The starting design is a 63-residue minibinder that lays two helices against a universal stress protein from Gammaproteobacteria. Every structure and outcome described here is a computational estimate, not a measurement.

Target sequence: MKAVNHILVPTDGSEDACKAAAFAGGLARALKARVSLLLVLPEDSILHNAWGVGAESDVEEIRNMLEKQARENELPKTIESLGDLDVKPELITSWGHPADEISRFAREHKVDLIVVGSHGRTGIKRAFLGSVSQAVANQAPCAVTIVK

Starting binder sequence: MTRKEEIQEDLRKYKMHLAKLTGLYNDAVEYGTASQERLNDMIYYMEVIAKTIVKTEELLAKV

The two are predicted to dock like this:
């Protein structure tokens, strides 16, 4: 029987990401699996692409904003949503395009299951989790659970 | 700077970046000048900054 020993939970601190973390926490407790929380921040080249060439001061400000929000809000919120685990979750920050970094981590660290959120808040389209969950499902080297 | 003034300055910067990116997105769509990958990235960061603005406004209201 193939066991699930390592669960990866990517997060952006959204309610859907926290629902995914809560589901993953429940699975990890039942299966005695370890959990990795992955926060992906865009590297400068991705930000340069969006804002155009020559916007270096803007990119630095945006990167600092994203890092601050991730550290102060997204990661603690997701850790709380996981709940208590027998084995402390591993907390990882990576820089790059989210779907690529999630898939690369899963491959390199022999992840058995990726648990992602499906949709974010209503209103402004949530390109991050919606597009990321679809891309992860297409690219991942292992099973993917999308939590609604 | 006081904590309130720091939060106000952050908020101004975030609003400026959202407005700039929104303008770039609208121009790219109107003139067909960006790859789909760039358009997707622009949409993603517009949402990220918009969420950050809301959070920052909530923080400002507490100080």
């Amino acid at each position: 029987m193939k066991a699930v020993n390592h669960i990866l939970v990517p997060t952006d601190g959204s309610e859907d990401a926290c629902k995914a973390a809560a589901f993953a926490g429940g699975l990890a407790r039942a299966l005695k699996a370890r959990v990795s929380l992955l926060l992906v921040l865009p590297e400068d080249s991705i930000l340069h692409n969006a804002w155009g060439v020559g916007a270096e001061s803007d990119v630095e400000e945006i990167r600092n904003m994203l890092e601050k929000q991730a550290r102060e809000n997204e990661l603690p919120k997701t850790i709380e949503s996981l709940g208590d685990l027998d084995v402390k979750p591993e907390l990882i920050t990576s820089w790059g395009h989210p779907a690529d970094e999630i898939s690369r981590f899963a491959r390199e660290h022999k992840v058995d299951l990726i648990v992602v959120g499906s949709h974010g808040r209503t209103g402004i389209k949530r390109a991050f989790l919606g597009s990321v969950s679809q891309a992860v499902a297409n690219q991942a080297p292992c099973a993917v659970t999308i939590v609604k | 700077m006081t904590r309130k003034e720091e939060i106000q300055e952050d908020l101004r910067k975030y609003k400026m970046h959202l407005a700039k990116l929104t303008g770039l997105y609208n121009d790219a769509v109107e003139y067909g000048t960006a790859s789909q990958e760039r358009l997707n990235d622009m949409i993603y960061y517009m949402e990220v900054i918009a969420k950050t603005i809301v959070k920052t406004e909530e923080l400002l209201a507490k100080v």

On the binder's first helix, Tyr14 rests against target Met65, while Leu21 and Leu24 meet target Trp51. Binder Asp10 and Lys20 form salt bridges with target Lys68 and Asp58, respectively, and His17 hydrogen-bonds to target Glu61. The second helix sets Tyr45, Val48 and Ile49 against a largely hydrophobic surface, with Arg38 and Asp41 hydrogen-bonding to target Asn49. This design is the initial running best, and all substitutions are in the binder.

What is the binding outcome of Tyr14→Phe? A predicted improvement. The ring lies against target Met65 with or without its hydroxyl, and that methionine gains a contact with binder Lys13 while losing one with Thr52. A less polar ring may suit this greasy neighbor better. Phe14 is carried forward.

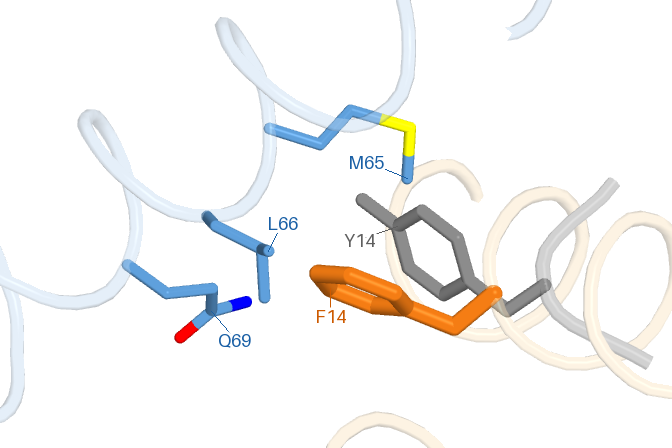
Tyr14→Phe with target Met65, Leu66 and Gln69, showing the old side chain in gray, the new in orange and target residues in blue. In every panel, a dashed line is a polar contact in that particular model; the text goes by what most predictions agree on, which may be fewer bonds.

Does Leu24→Gly/Glu47→Trp weaken or strengthen the binder's grip? It is predicted to weaken it. Gly24 gives up the leucine's contact with target Trp51, and on the second helix Trp47 finds no lasting partner where glutamate grazed target Ile124. Lost packing and glycine's poor helix propensity are plausible causes, though this round cannot separate the two substitutions. Neither is kept.

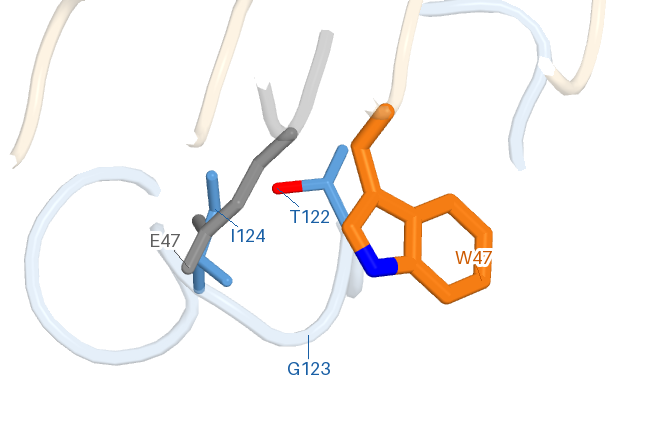
Glu47→Trp with target Thr122, Gly123 and Ile124.

Would Met16→Ala/His17→Met compromise the binder's hold? Yes, a looser hold is expected. Ala16 loses a faint contact with target Glu61. Met17 lies against target Trp51, Asp58 and Glu61, but lacks the histidine's hydrogen bond to Glu61 and its contact with target Ile62. Those losses may matter, although Ala16 could share the blame. The running best stands.

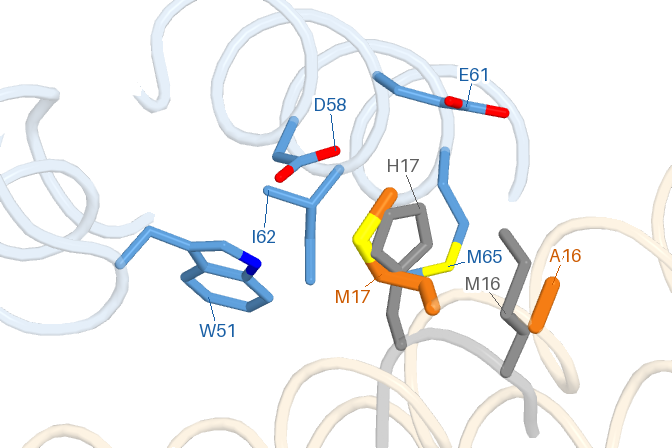
Met16→Ala/His17→Met with target Trp51, Asp58, Glu61 and Ile62.

Is binding better after Glu47→Gln, or not? Not better; it is computed to be about the same. A glancing contact with target Ile124 gives way to one with Thr122, and binder Lys51 picks up target Arg121. Position 47 seems too peripheral for its charge to count for much, and Glu47 stays.

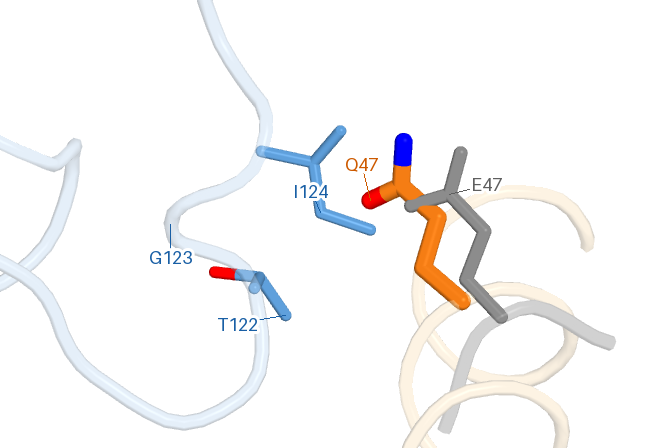
Glu47→Gln with target Thr122, Gly123 and Ile124.

Does the His17→Asn/Val48→Arg variant lose or gain affinity relative to the running best? It loses predicted affinity. Asn17 keeps the hydrogen bond to target Glu61 and the contact with Ile62, but no longer reaches target Asp58. Arg48 presses against target Leu66, which valine only brushed. Either the smaller side chain at 17 or a charge beside a leucine could be costly, and both are set aside.

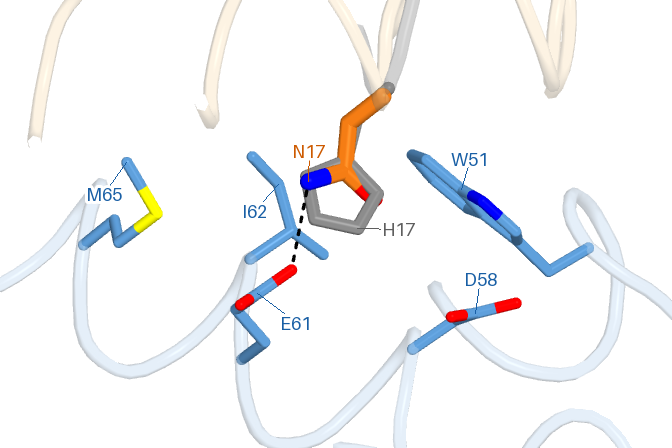
His17→Asn with target Asp58, Glu61 and Ile62.

What does Tyr45→Val/Thr56→Val do to binding? It brings a large predicted improvement. On the second helix, Val45 retains the tyrosine's contacts with target Pro42, Leu47 and Trp51, adds Ala50, and leaves target Ile46 to binder Tyr44. Val56 meets target Gln69, where threonine had no stable partner. Binder Phe14 also gains target Ile62, and His17 gains target Trp51. Compact nonpolar side chains may let both helices settle closer, but neither substitution can be credited alone. Both enter the running best.

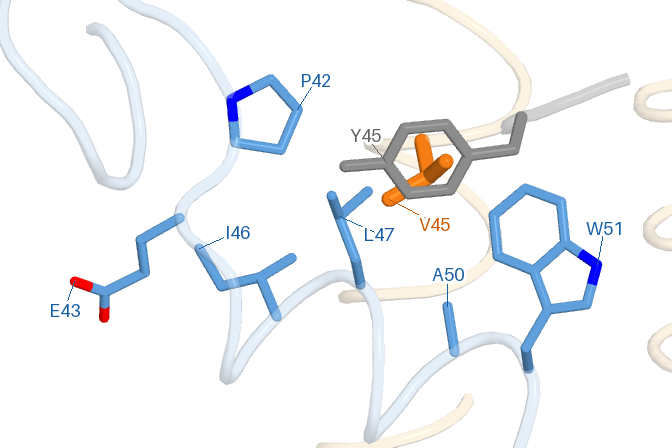
Tyr45→Val with target Pro42, Ile46, Leu47, Ala50 and Trp51.

Does Lys51→Tyr/Thr52→Asp loosen or tighten the grip? Neither; the modelled grip is essentially unchanged. Where lysine skimmed target Asp12, Tyr51 covers target Asp12, Gly13, Ser14 and Arg121, hydrogen-bonding to the backbone of Gly13 and Ser14. Asp52, however, loses target Leu66 and sits near the like charge of target Glu74, while binder Phe14 and Lys55 also shed contacts. Gains and losses may cancel, and the pair is not adopted.

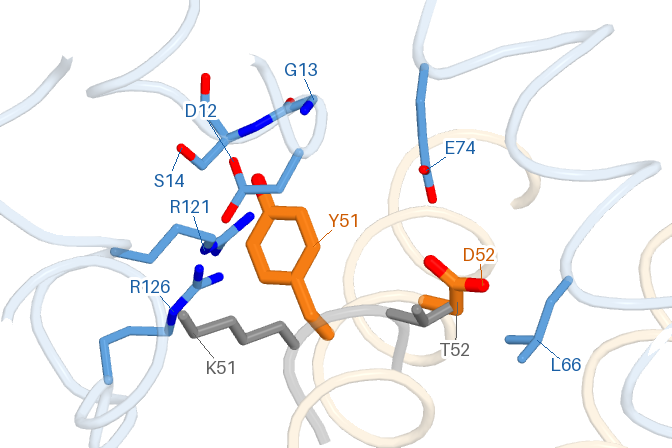
Lys51→Tyr/Thr52→Asp with target Asp12, Gly13, Ser14, Leu66, Glu74 and Arg121.

Would Lys20→Ser undermine the hold? Unlikely; it is predicted to stay about the same. The short serine forfeits the salt bridge to target Asp58 and scarcely reaches target Trp51, which lysine leaned on. Perhaps that bridge is worth little because water competes for both charges. Lys20 remains.

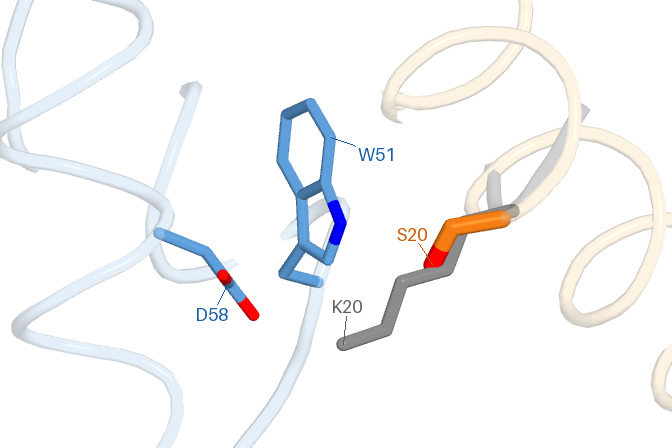
Lys20→Ser with target Trp51 and Asp58.

Is binding better after Leu59→Val? No, the prediction hardly moves. Near the end of the second helix, leucine rests on target Asn73, which valine only grazes, while binder Val54 gains target Arg121. This outlying position appears to tolerate a smaller side chain, but Leu59 is retained.

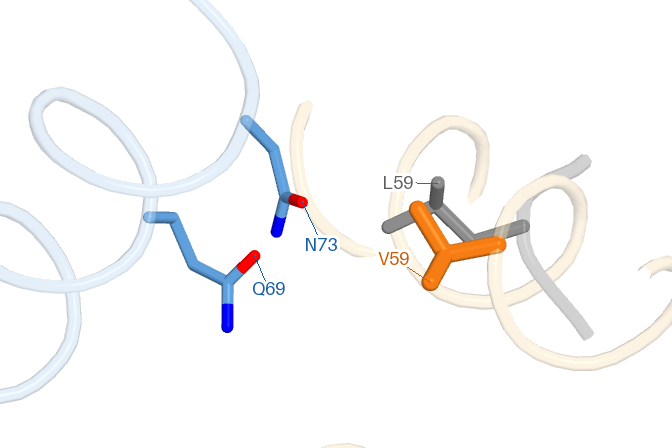
Leu59→Val with target Gln69 and Asn73.

Does the Glu6→Trp variant lose or gain affinity against the running best? Neither gain nor loss is predicted. Early in the first helix, glutamate forms a salt bridge with target Lys68, whereas tryptophan makes no persistent contact. The bridge seems dispensable, possibly because binder Asp10 pairs with the same lysine. Glu6 stays.

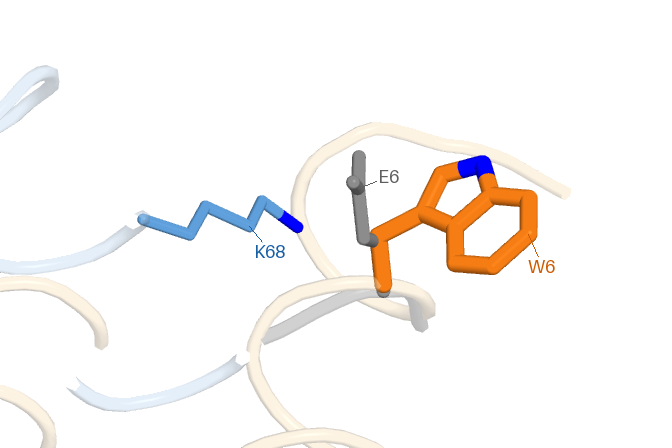
Glu6→Trp with target Lys68.

What is the outcome of Lys55→Asn? An improvement in computed binding. Both side chains at this second-helix position hydrogen-bond to the backbone of target Asp12 and touch target Gly13 and Glu74. Asparagine swaps the salt bridge to Glu74 for a hydrogen bond, and its backbone adds another to target Asn73. A short, neutral amide may fit this polar patch more neatly than a long, flexible lysine. Asn55 is carried forward.

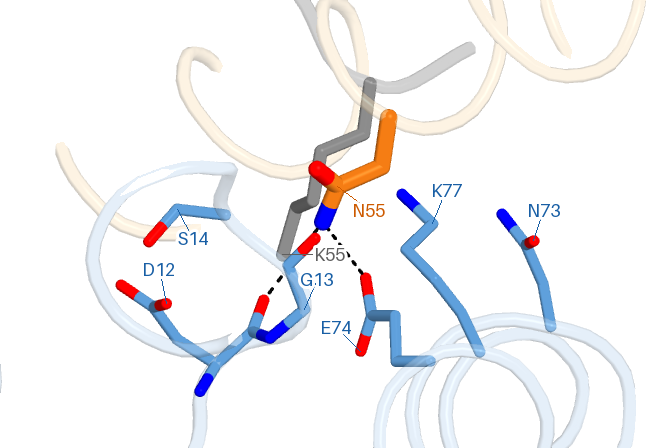
Lys55→Asn with target Asp12, Gly13, Asn73 and Glu74.

Does Met16→Arg/Arg38→Gln weaken or strengthen the grip? Neither, according to the prediction. Arg16 turns a marginal contact with target Glu61 into a salt bridge. Gln38 keeps the arginine's hydrogen bond to the backbone of target Asn49 but drops the one to Ala50, and binder Asp41 gains a bond to target His97. These effects may be small or may offset each other, and the running best is unchanged.

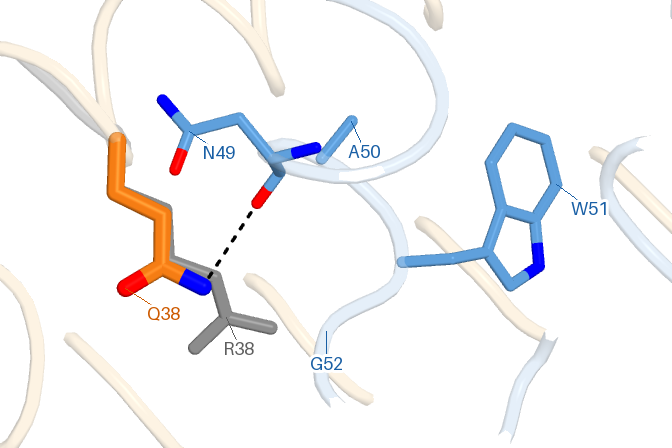
Arg38→Gln with target Asn49, Ala50, Trp51 and Gly52.

Would Phe14→Thr/Lys20→His compromise the hold? Yes, the modelled hold weakens. Phenylalanine spans target Ile62, Met65, Leu66 and Gln69, while threonine just brushes Met65. His20 exchanges the salt bridge to target Asp58 for a hydrogen bond to target Trp51. Since serine at 20 loses the same bridge with little effect, the missing ring is the likelier cause, though it is not tested alone. Neither substitution is kept.

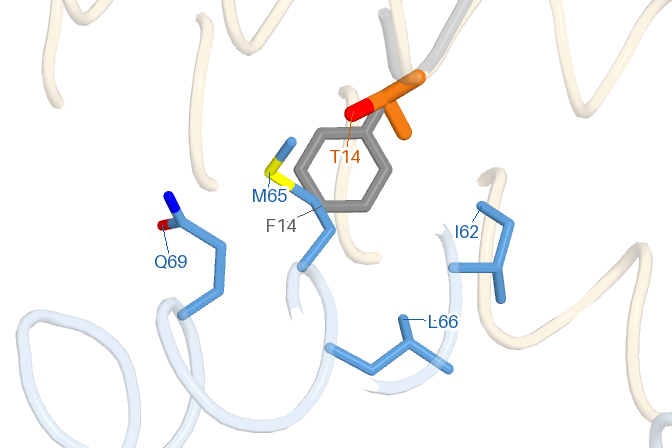
Phe14→Thr with target Ile62, Met65, Leu66 and Gln69.

Is binding better after Asp10→His/Arg38→Leu, or not? It is predicted to be far worse, and the binder sits differently. His10 loses the salt bridge to target Lys68 and only skims target Glu61. Leu38, whose side chain cannot hydrogen-bond to the backbone of target Asn49 and Ala50, lies against target Ile46 instead. Each helix loses a polar tether, and this round cannot say which matters more. The pair is discarded.

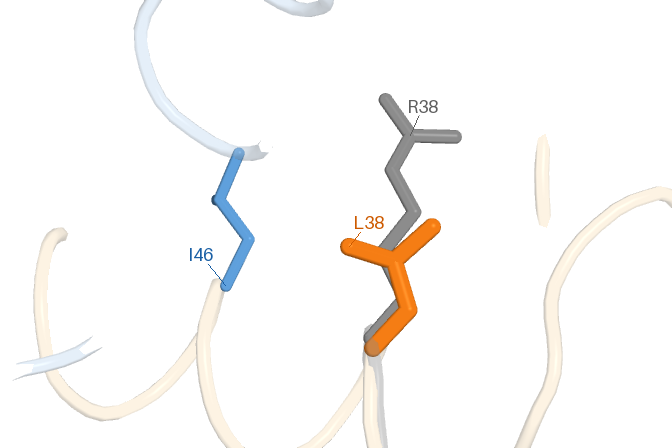
Arg38→Leu with target Ile46, the old binder superimposed on the new pose.

Does the Asp10→Leu variant lose or gain affinity relative to the running best? It suffers a large predicted loss. Leucine cannot pair with target Lys68 and finds no other steady partner. This single substitution isolates position 10, and together with the histidine variant it suggests that the negative charge there helps anchor the binder. Asp10 stays.

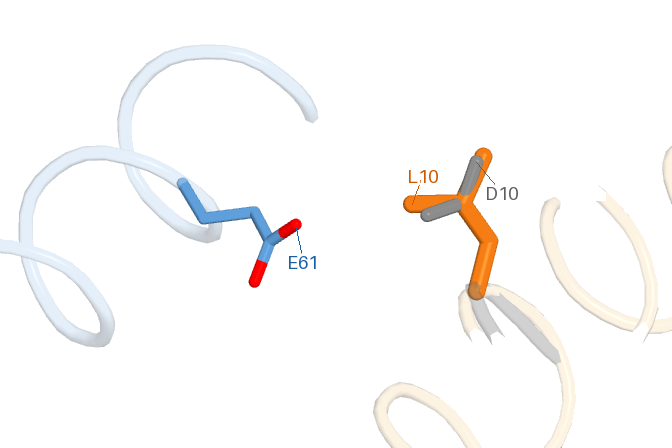
Asp10→Leu with target Glu61, the old binder superimposed on the new pose.

What happens to binding with Lys13→His? No meaningful shift is predicted. This first-helix position still touches target Met65, and its salt bridge to target Glu61 becomes a hydrogen bond. Either polar link appears adequate, and Lys13 is retained.

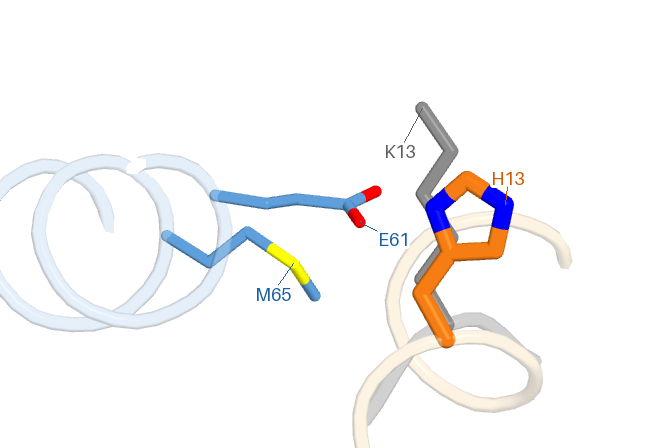
Lys13→His with target Glu61 and Met65.

The best design overall carries Tyr14→Phe/Tyr45→Val/Lys55→Asn/Thr56→Val. It is predicted to bind far better than the start, and its interface is modelled with confidence.

Final binder sequence: MTRKEEIQEDLRKFKMHLAKLTGLYNDAVEYGTASQERLNDMIYVMEVIAKTIVNVEELLAKV

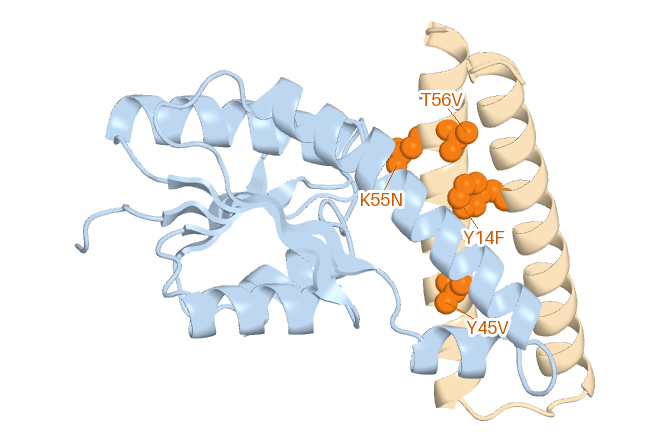
The final complex, with the target in pale blue, the binder in pale orange and side chains that differ from the start as orange spheres.

Against this target, the predictions favor a nonpolar center bordered by well-placed polar groups. In the center, they prefer binder Phe14 against target Ile62, Met65 and Leu66, and, as a pair, Val45 by target Leu47 and Trp51 and Val56 by target Gln69. At the border, they favor Asp10 opposite target Lys68 and Asn55 among target Asp12, Asn73 and Glu74. Binder His17, Leu24, Val48 and a hydrogen-bond donor at 38 also look worth keeping, although that evidence comes only from paired substitutions.

The predictions argue most clearly against removing the acid at binder position 10, and more tentatively against shrinking 14 or 24 or placing a charge beside target Leu66. Binder positions 6, 13, 20, 47 and 59 each tolerate a replacement, even where a salt bridge is lost, so a contact's presence alone says little about its worth to predicted binding.